Designing a nanobody against a DUF3572 family protein

A phenylalanine sits at the end of a helix in our target, with the side chains of a nanobody gathered around its ring. The target is a DUF3572 family protein from the Rhizobium/Agrobacterium group, and the nanobody is our binder. Every structure and binding outcome here is computed rather than measured.

Here is the target: MSFSSYDALEASDLSLLRKVLEEVCRERAIALDSEEASSMARALIDWYLFGIRHPQQLKDMLDPLPLTHPSP

And here is the starting nanobody: QVQLVESGGGLVQAGGSLRLSCTASGRTSSITHMAWFRQAPGKERDRVSAISWSSGATWYHDSVKGRFTISRDNAKNTVYLQMNSLKPEDTAVYYCAAFGVDRSKLRILDEYWGQGTQVTVSS

Modelled complex:
């Protein structure tokens, strides 16, 4: 039994993820070349591949969580 | 190369609680997410909840938000699903899954599944 899709992300998927990242960075005054932005980009890719595809849901996954993560 | 062992399923009355466990062993360093899925008879397998292995960020399907909590015990390589306020529609086989994402190829490279554990909620 397999859920997984091994489909790679297409250009339209990447455009959507970039738009979400840029919007969040703008809203939170985060520089796009920062480690914080890089960390968010990686998280967006992971969640998108998992199946979280709507822009608002993706933004919600980037909301502050309990801050136990290590410093960059 | 990764083995997942689930436990904690069973029969419970509506309104009750159950905690599922899933322990990962083997080459777990490539795992980016662990998740719970469920499949009711005659239905497609559906996402229930997920947790990022590195950051601890969590996701919940709308139908379980506020009732279910996913958590991780790093020392035990174990993910839990605490299921409260259970309803008959939560009846399903619950599967633990682990995923490895290849960010350079922008795809899920590896996926691993447990054998599933039955959860039955009686009215």

Numbering runs sequentially along each chain, not by an antibody scheme. Our phenylalanine is target Phe50, on a helix that also presents Arg42, Ile45, Asp46, Trp47 and Leu49. The nanobody meets this helix with its three binding loops, CDR1, CDR2 and CDR3, while its framework touches both Phe50 and Phe3, near the target's N terminus.

A script picks the mutations. Each candidate carries one new mutation and is compared with the design it is made from, the best so far, which we call the reference.

1. We begin in CDR3 with p.Arg103Asp, which is predicted to bind worse than the starting design. The binder's arginine forms a salt bridge with target Asp46 and lies against target Arg42, despite their shared positive charge. The aspartate variant cannot be placed reliably, so we can only infer that a short, negative side chain suits the neighborhood of Asp46 poorly.

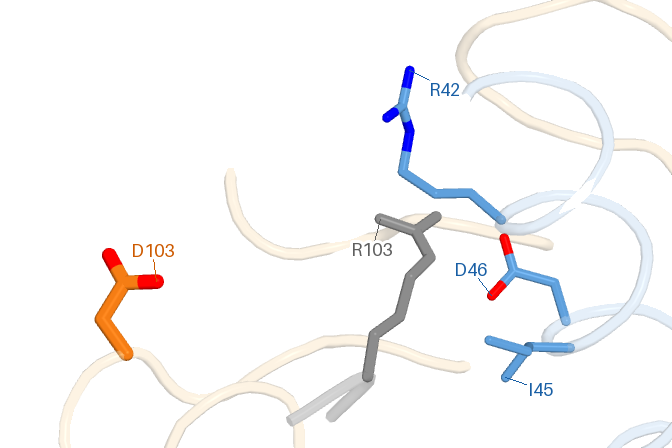
The p.Arg103Asp variant is laid onto the earlier design's pose, with the old side chain gray, the new one orange, and target Arg42, Ile45 and Asp46 blue. Dashes in these pictures mark polar contacts in a single prediction; the discussion ignores those that don't recur across predictions.

2. Further along CDR3, p.Leu106Gly scores below the reference. The leucine nestles against target Leu9, Leu14 and Ile45, and its backbone hydrogen-bonds to that of Leu9. Glycine keeps no lasting contact. It could in principle make the same backbone bond, so the leucine side chain probably both covers a hydrophobic patch and holds the loop in position.

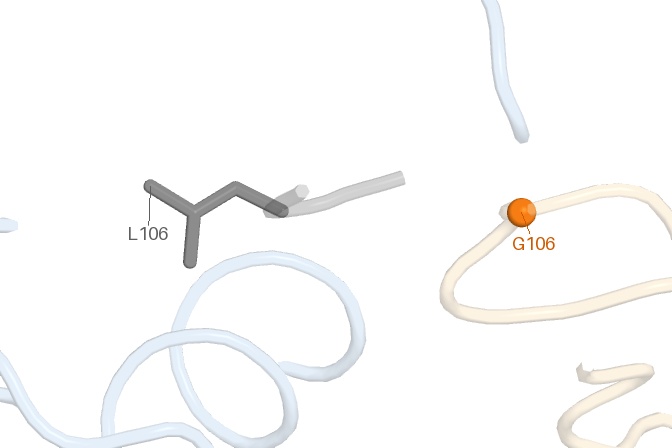
For p.Leu106Gly, the old binder is laid onto the new pose, with no target residue close enough to draw.

3. With p.Phe99Leu, also in CDR3, predicted affinity is about the same. Leucine keeps the contact with target Phe50 and adds target Phe3. Elsewhere, binder Thr32 meets target Asp46, and the charges of binder Arg103 and target Arg42 are no longer close. These shifts bring no net advantage, and the phenylalanine stays.

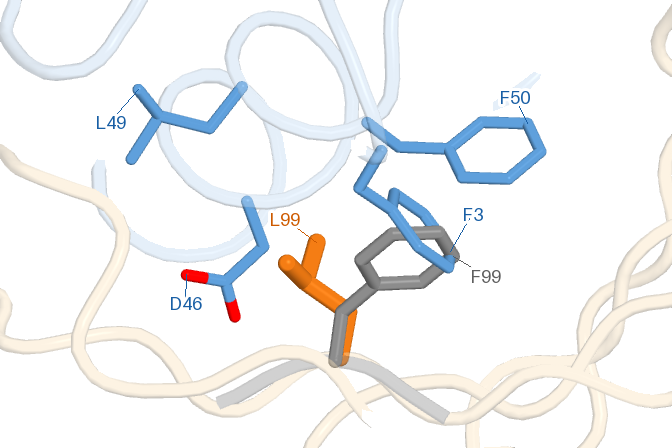
Here p.Phe99Leu appears with target Phe3, Asp46, Leu49 and Phe50.

4. Turning to CDR1, p.His33Val scores about level with the reference. Histidine rests against target Asp46 and Trp47, whereas the smaller valine only grazes Asp46 and Phe50. The histidine ring therefore seems dispensable, although valine offers nothing better and is not kept.

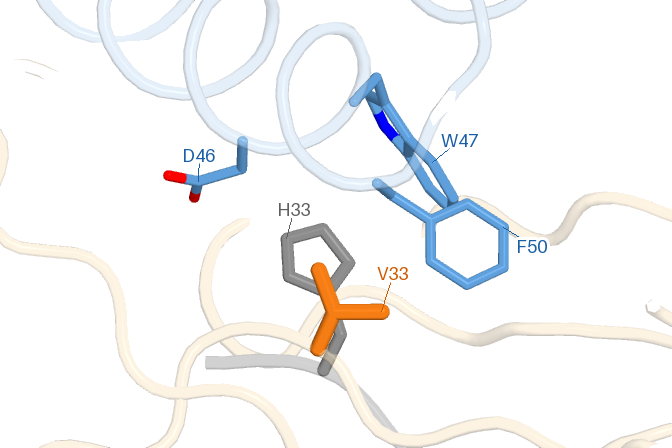
Target Asp46, Trp47 and Phe50 are drawn around p.His33Val.

5. In CDR2, p.Ser52Phe is disfavored by the calculation. The serine just brushes target Trp47, and with phenylalanine there is no trustworthy arrangement of the complex to inspect. A large ring may crowd this spot, but we have no contacts to confirm that.

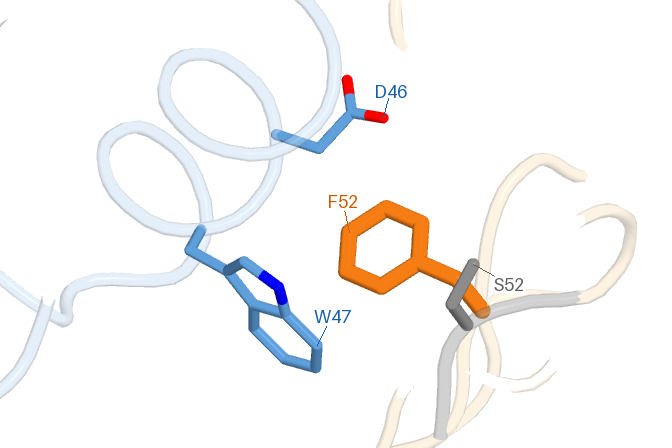
This view shows p.Ser52Phe with target Asp46 and Trp47.

6. Back in CDR1, p.His33Ile is predicted to bind better, and it becomes the reference. Isoleucine retains histidine's contacts with target Asp46 and Trp47 and also reaches Phe50. It is one carbon larger than valine, which suggests that a little more hydrophobic reach fills the space beside the target's rings. Binder Thr32 also settles against Asp46, though that happens without benefit in candidate 3.

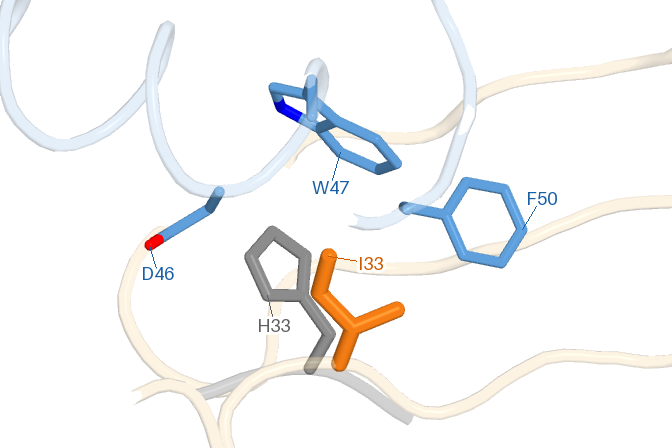
The mutation p.His33Ile is shown beside target Asp46, Trp47 and Phe50.

7. With Ile33 in place, p.Phe99Arg in CDR3 lowers predicted affinity. The side chain gives up target Phe50 for Phe3, and binder Ile108 loses target Leu49. New contacts, from binder Ala97 and Glu111 to target Phe3 and from binder Arg45 to target Met1, do not compensate. A likely reason is the cost of putting a charge among nonpolar groups, where leucine is tolerated.

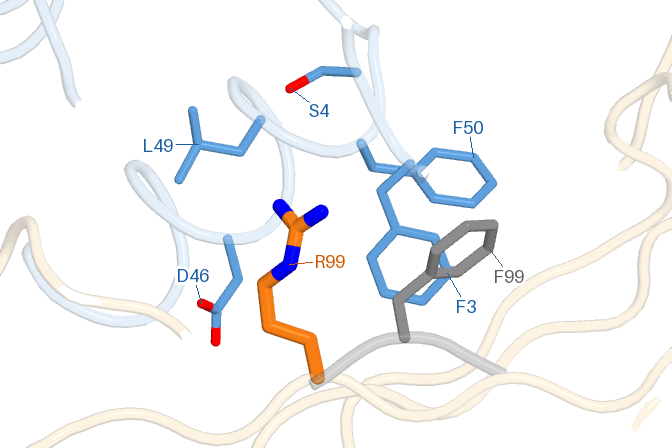
Around p.Phe99Arg we see target Phe3, Ser4, Asp46, Leu49 and Phe50.

8. The CDR3 mutation p.Arg103Tyr scores above the reference and is carried forward alongside Ile33. Tyrosine trades the salt bridge to target Asp46 for a hydrogen bond, and lies along target Arg42, Ile45 and Asp46. Binder Phe99 also gains target Phe3. Plausibly, the neutral ring covers more of the helix and still gives Asp46 a partner, without bringing a positive charge up to Arg42.

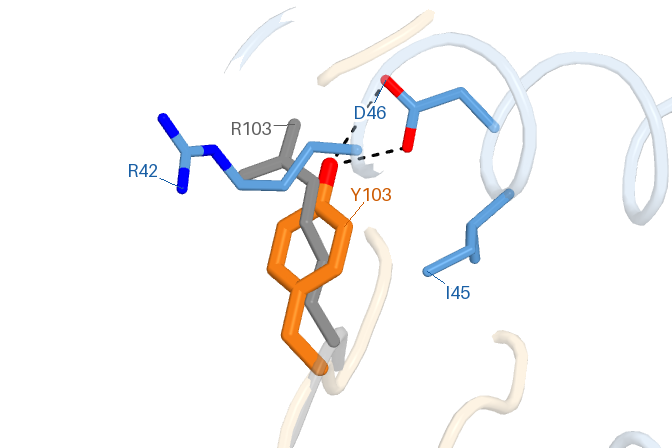
Here p.Arg103Tyr is drawn with target Arg42, Ile45 and Asp46.

9. Staying in CDR3, p.Leu109Ser leaves predicted binding essentially unchanged. Neither leucine nor serine has a persistent contact with the target, which may be why swapping a greasy side chain for a small polar one matters so little. The reference keeps its leucine.

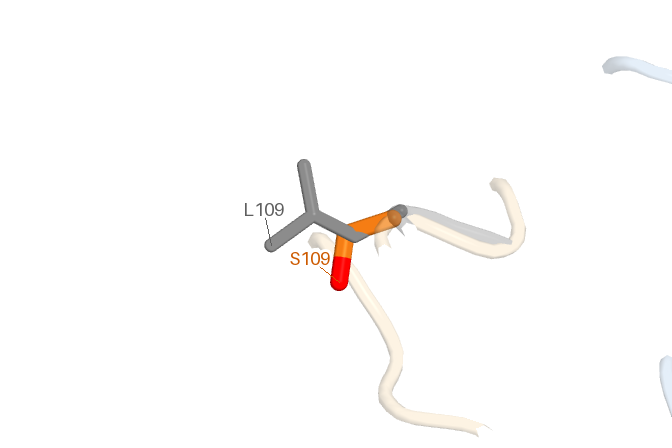
The view of p.Leu109Ser has no target residue near enough to show.

10. In CDR2, p.Trp59Ile is predicted to bind far worse. Tryptophan touches target Trp47, Phe50, Ile52 and Met61, and so does isoleucine, while binder Ser52 even gains contact with Trp47. The list of partners therefore does not explain the loss. One reasonable inference is that the broad, flat indole covers this hydrophobic surface much more fully than a compact, branched chain can.

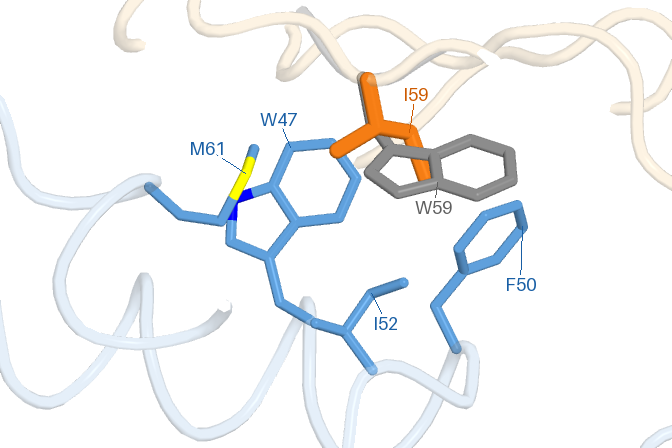
Target Trp47, Phe50, Ile52 and Met61 accompany p.Trp59Ile.

11. Returning to CDR3, p.Tyr103Gln scores below the reference. Glutamine preserves the hydrogen bond to target Asp46, adds one to the backbone of target Arg42, and still leans on Arg42 and Ile45. What it loses is tyrosine's packing against Asp46, and a new contact between binder Ser52 and target Trp47 does not rescue it. The ring's surface appears to be worth more here than extra hydrogen bonding.

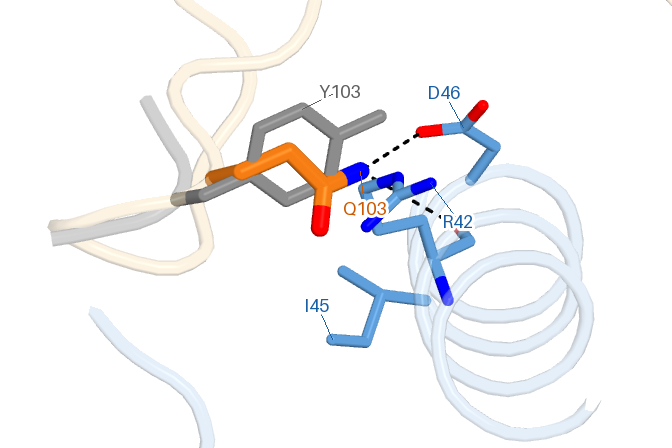
We see p.Tyr103Gln alongside target Arg42, Ile45 and Asp46.

12. The calculation is largely indifferent to p.Phe99Ile in CDR3, so the reference stands. Phenylalanine now touches both target Phe3 and Phe50; isoleucine holds only Phe3, while binder Ser52 gains target Trp47. Recall that arginine also touches only Phe3, yet is disfavored against its own reference. That points to nonpolar character, more than a particular shape, as the need at this position.

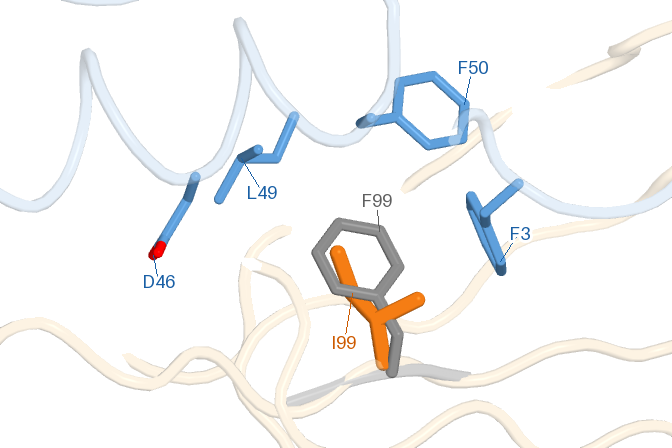
This close-up shows p.Phe99Ile with target Phe3, Asp46, Leu49 and Phe50.

13. Next door, p.Ala98Gly scores about the same as the reference. Alanine's glancing contact with target Phe3 disappears, and binder Thr32 picks up a hydrogen bond to target Asp46. The methyl group seems to contribute little, but removing it gains nothing, so we keep it.

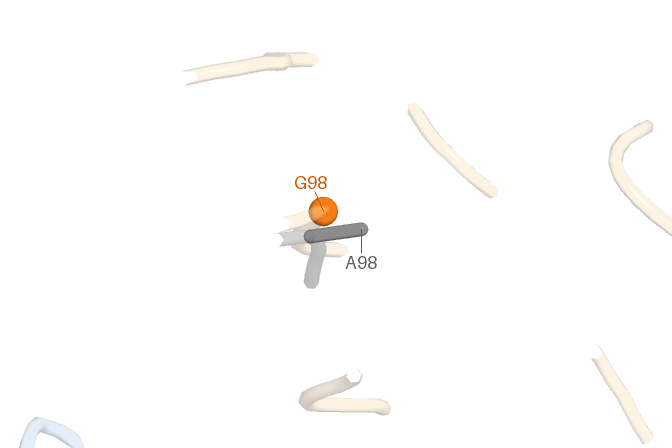
The mutation p.Ala98Gly is shown with no target residue within drawing distance.

14. At the same position, p.Ala98Phe makes no appreciable difference to predicted affinity and is not adopted. Where alanine skims target Phe3, the much larger ring finds no stable partner on the target. Taken with glycine, this suggests that the side chain points away from the interface.

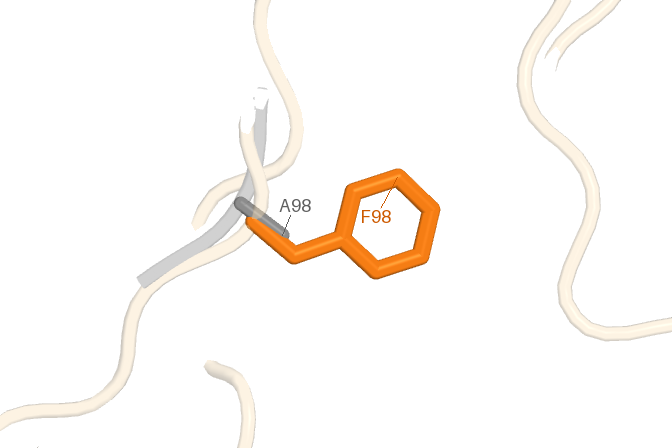
Here is p.Ala98Phe, with no target residue close enough to include.

15. Over in CDR2, p.Ala57Tyr scores far below the reference. Alanine makes only faint contact with target Trp47 and Met61. Tyrosine presses against target Ala43, Trp47, Leu62 and Leu65, but binder Ile33 loses its hold on Trp47. The bulky ring may be gaining contacts at the rim by disturbing the fit at the center.

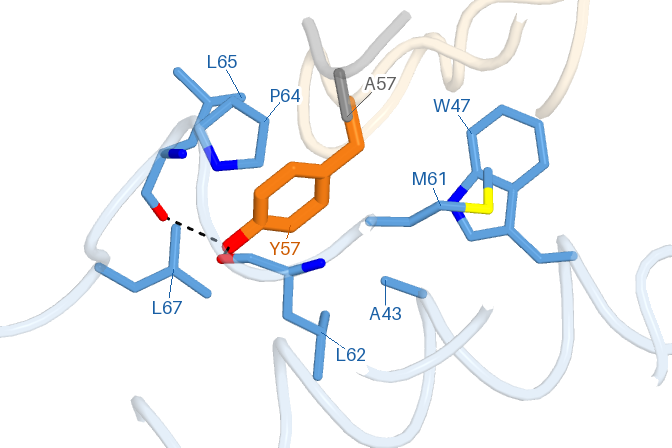
The target residues drawn around p.Ala57Tyr include Ala43, Trp47, Met61, Leu62 and Leu65.

16. Also in CDR2, p.Ile51Phe is predicted to bind about as well as the reference. Both side chains scarcely reach target Trp47. Binder Ser52 gains contact with that tryptophan, while binder Phe99 loses target Phe3. The larger residue adds no real interface of its own, and isoleucine stays.

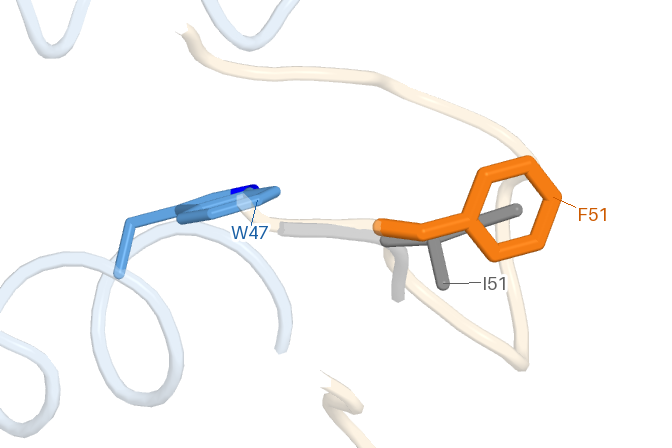
Target Trp47 is drawn beside p.Ile51Phe.

17. The CDR2 mutation p.Ala57Val is neither favored nor disfavored by the calculation, leaving the reference as it is. Valine firms up alanine's light contacts with target Trp47 and Met61 and adds target Asp63. Set beside tyrosine, it suggests that this position has room for a modest side chain but offers no reward for filling that room.

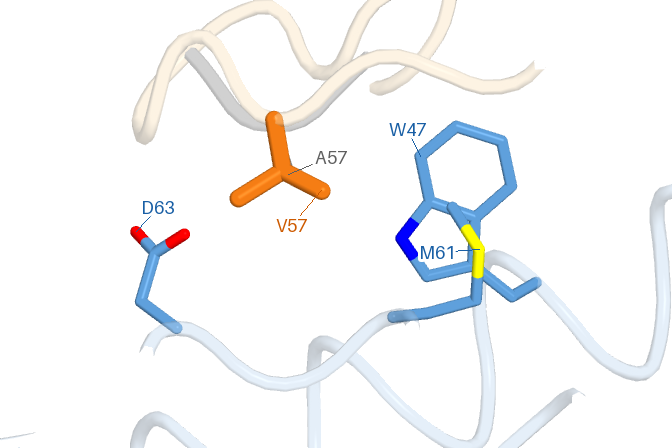
We see p.Ala57Val with target Trp47, Met61 and Asp63.

The best design overall is candidate 8, which carries p.His33Ile and p.Arg103Tyr. It is predicted to bind far better than the starting nanobody, although confidence in its modelled interface is only moderate.

Here is its sequence: QVQLVESGGGLVQAGGSLRLSCTASGRTSSITIMAWFRQAPGKERDRVSAISWSSGATWYHDSVKGRFTISRDNAKNTVYLQMNSLKPEDTAVYYCAAFGVDYSKLRILDEYWGQGTQVTVSS

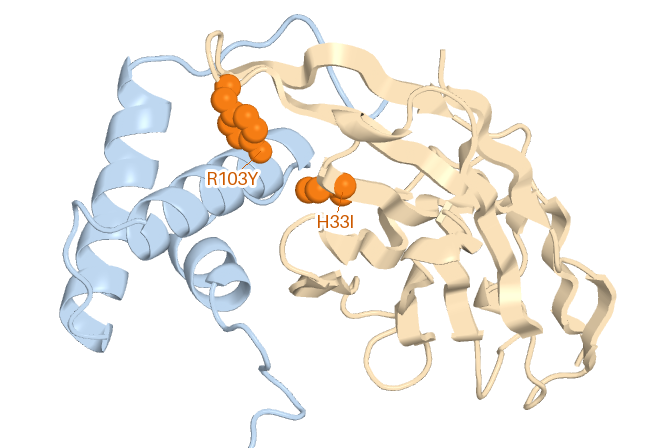
The whole final complex shows the target in pale blue and the binder in pale orange, with side chains that differ from the start as orange spheres.

So what does this target want from a binder? The predictions favor a close, nonpolar cover over target Trp47 and Phe50, with a broad tryptophan at binder position 59, isoleucine at 33, and a hydrophobic residue at 99, where phenylalanine, leucine and isoleucine all serve. Along the helix, they favor tyrosine at binder position 103, lying across target Arg42 and Ile45 while hydrogen-bonding to Asp46. They also favor keeping binder Leu106 against target Leu9, Leu14 and Ile45. The binder's framework contributes too, with Phe37 and Arg47 at target Phe50 and Trp113 at target Phe3, but no candidate tests those positions.

As for what to avoid, the predictions disfavor aspartate or glutamine in place of the larger residues at binder position 103, arginine at 99, and large rings at 52 or 57. They also disfavor cutting binder Trp59 down to isoleucine or Leu106 to glycine, while the mutations tried at 51, 98 and 109 make little difference. Extra contacts alone do not raise predicted affinity; the favored mutations appear to fit the central helix more closely while leaving the surrounding packing intact.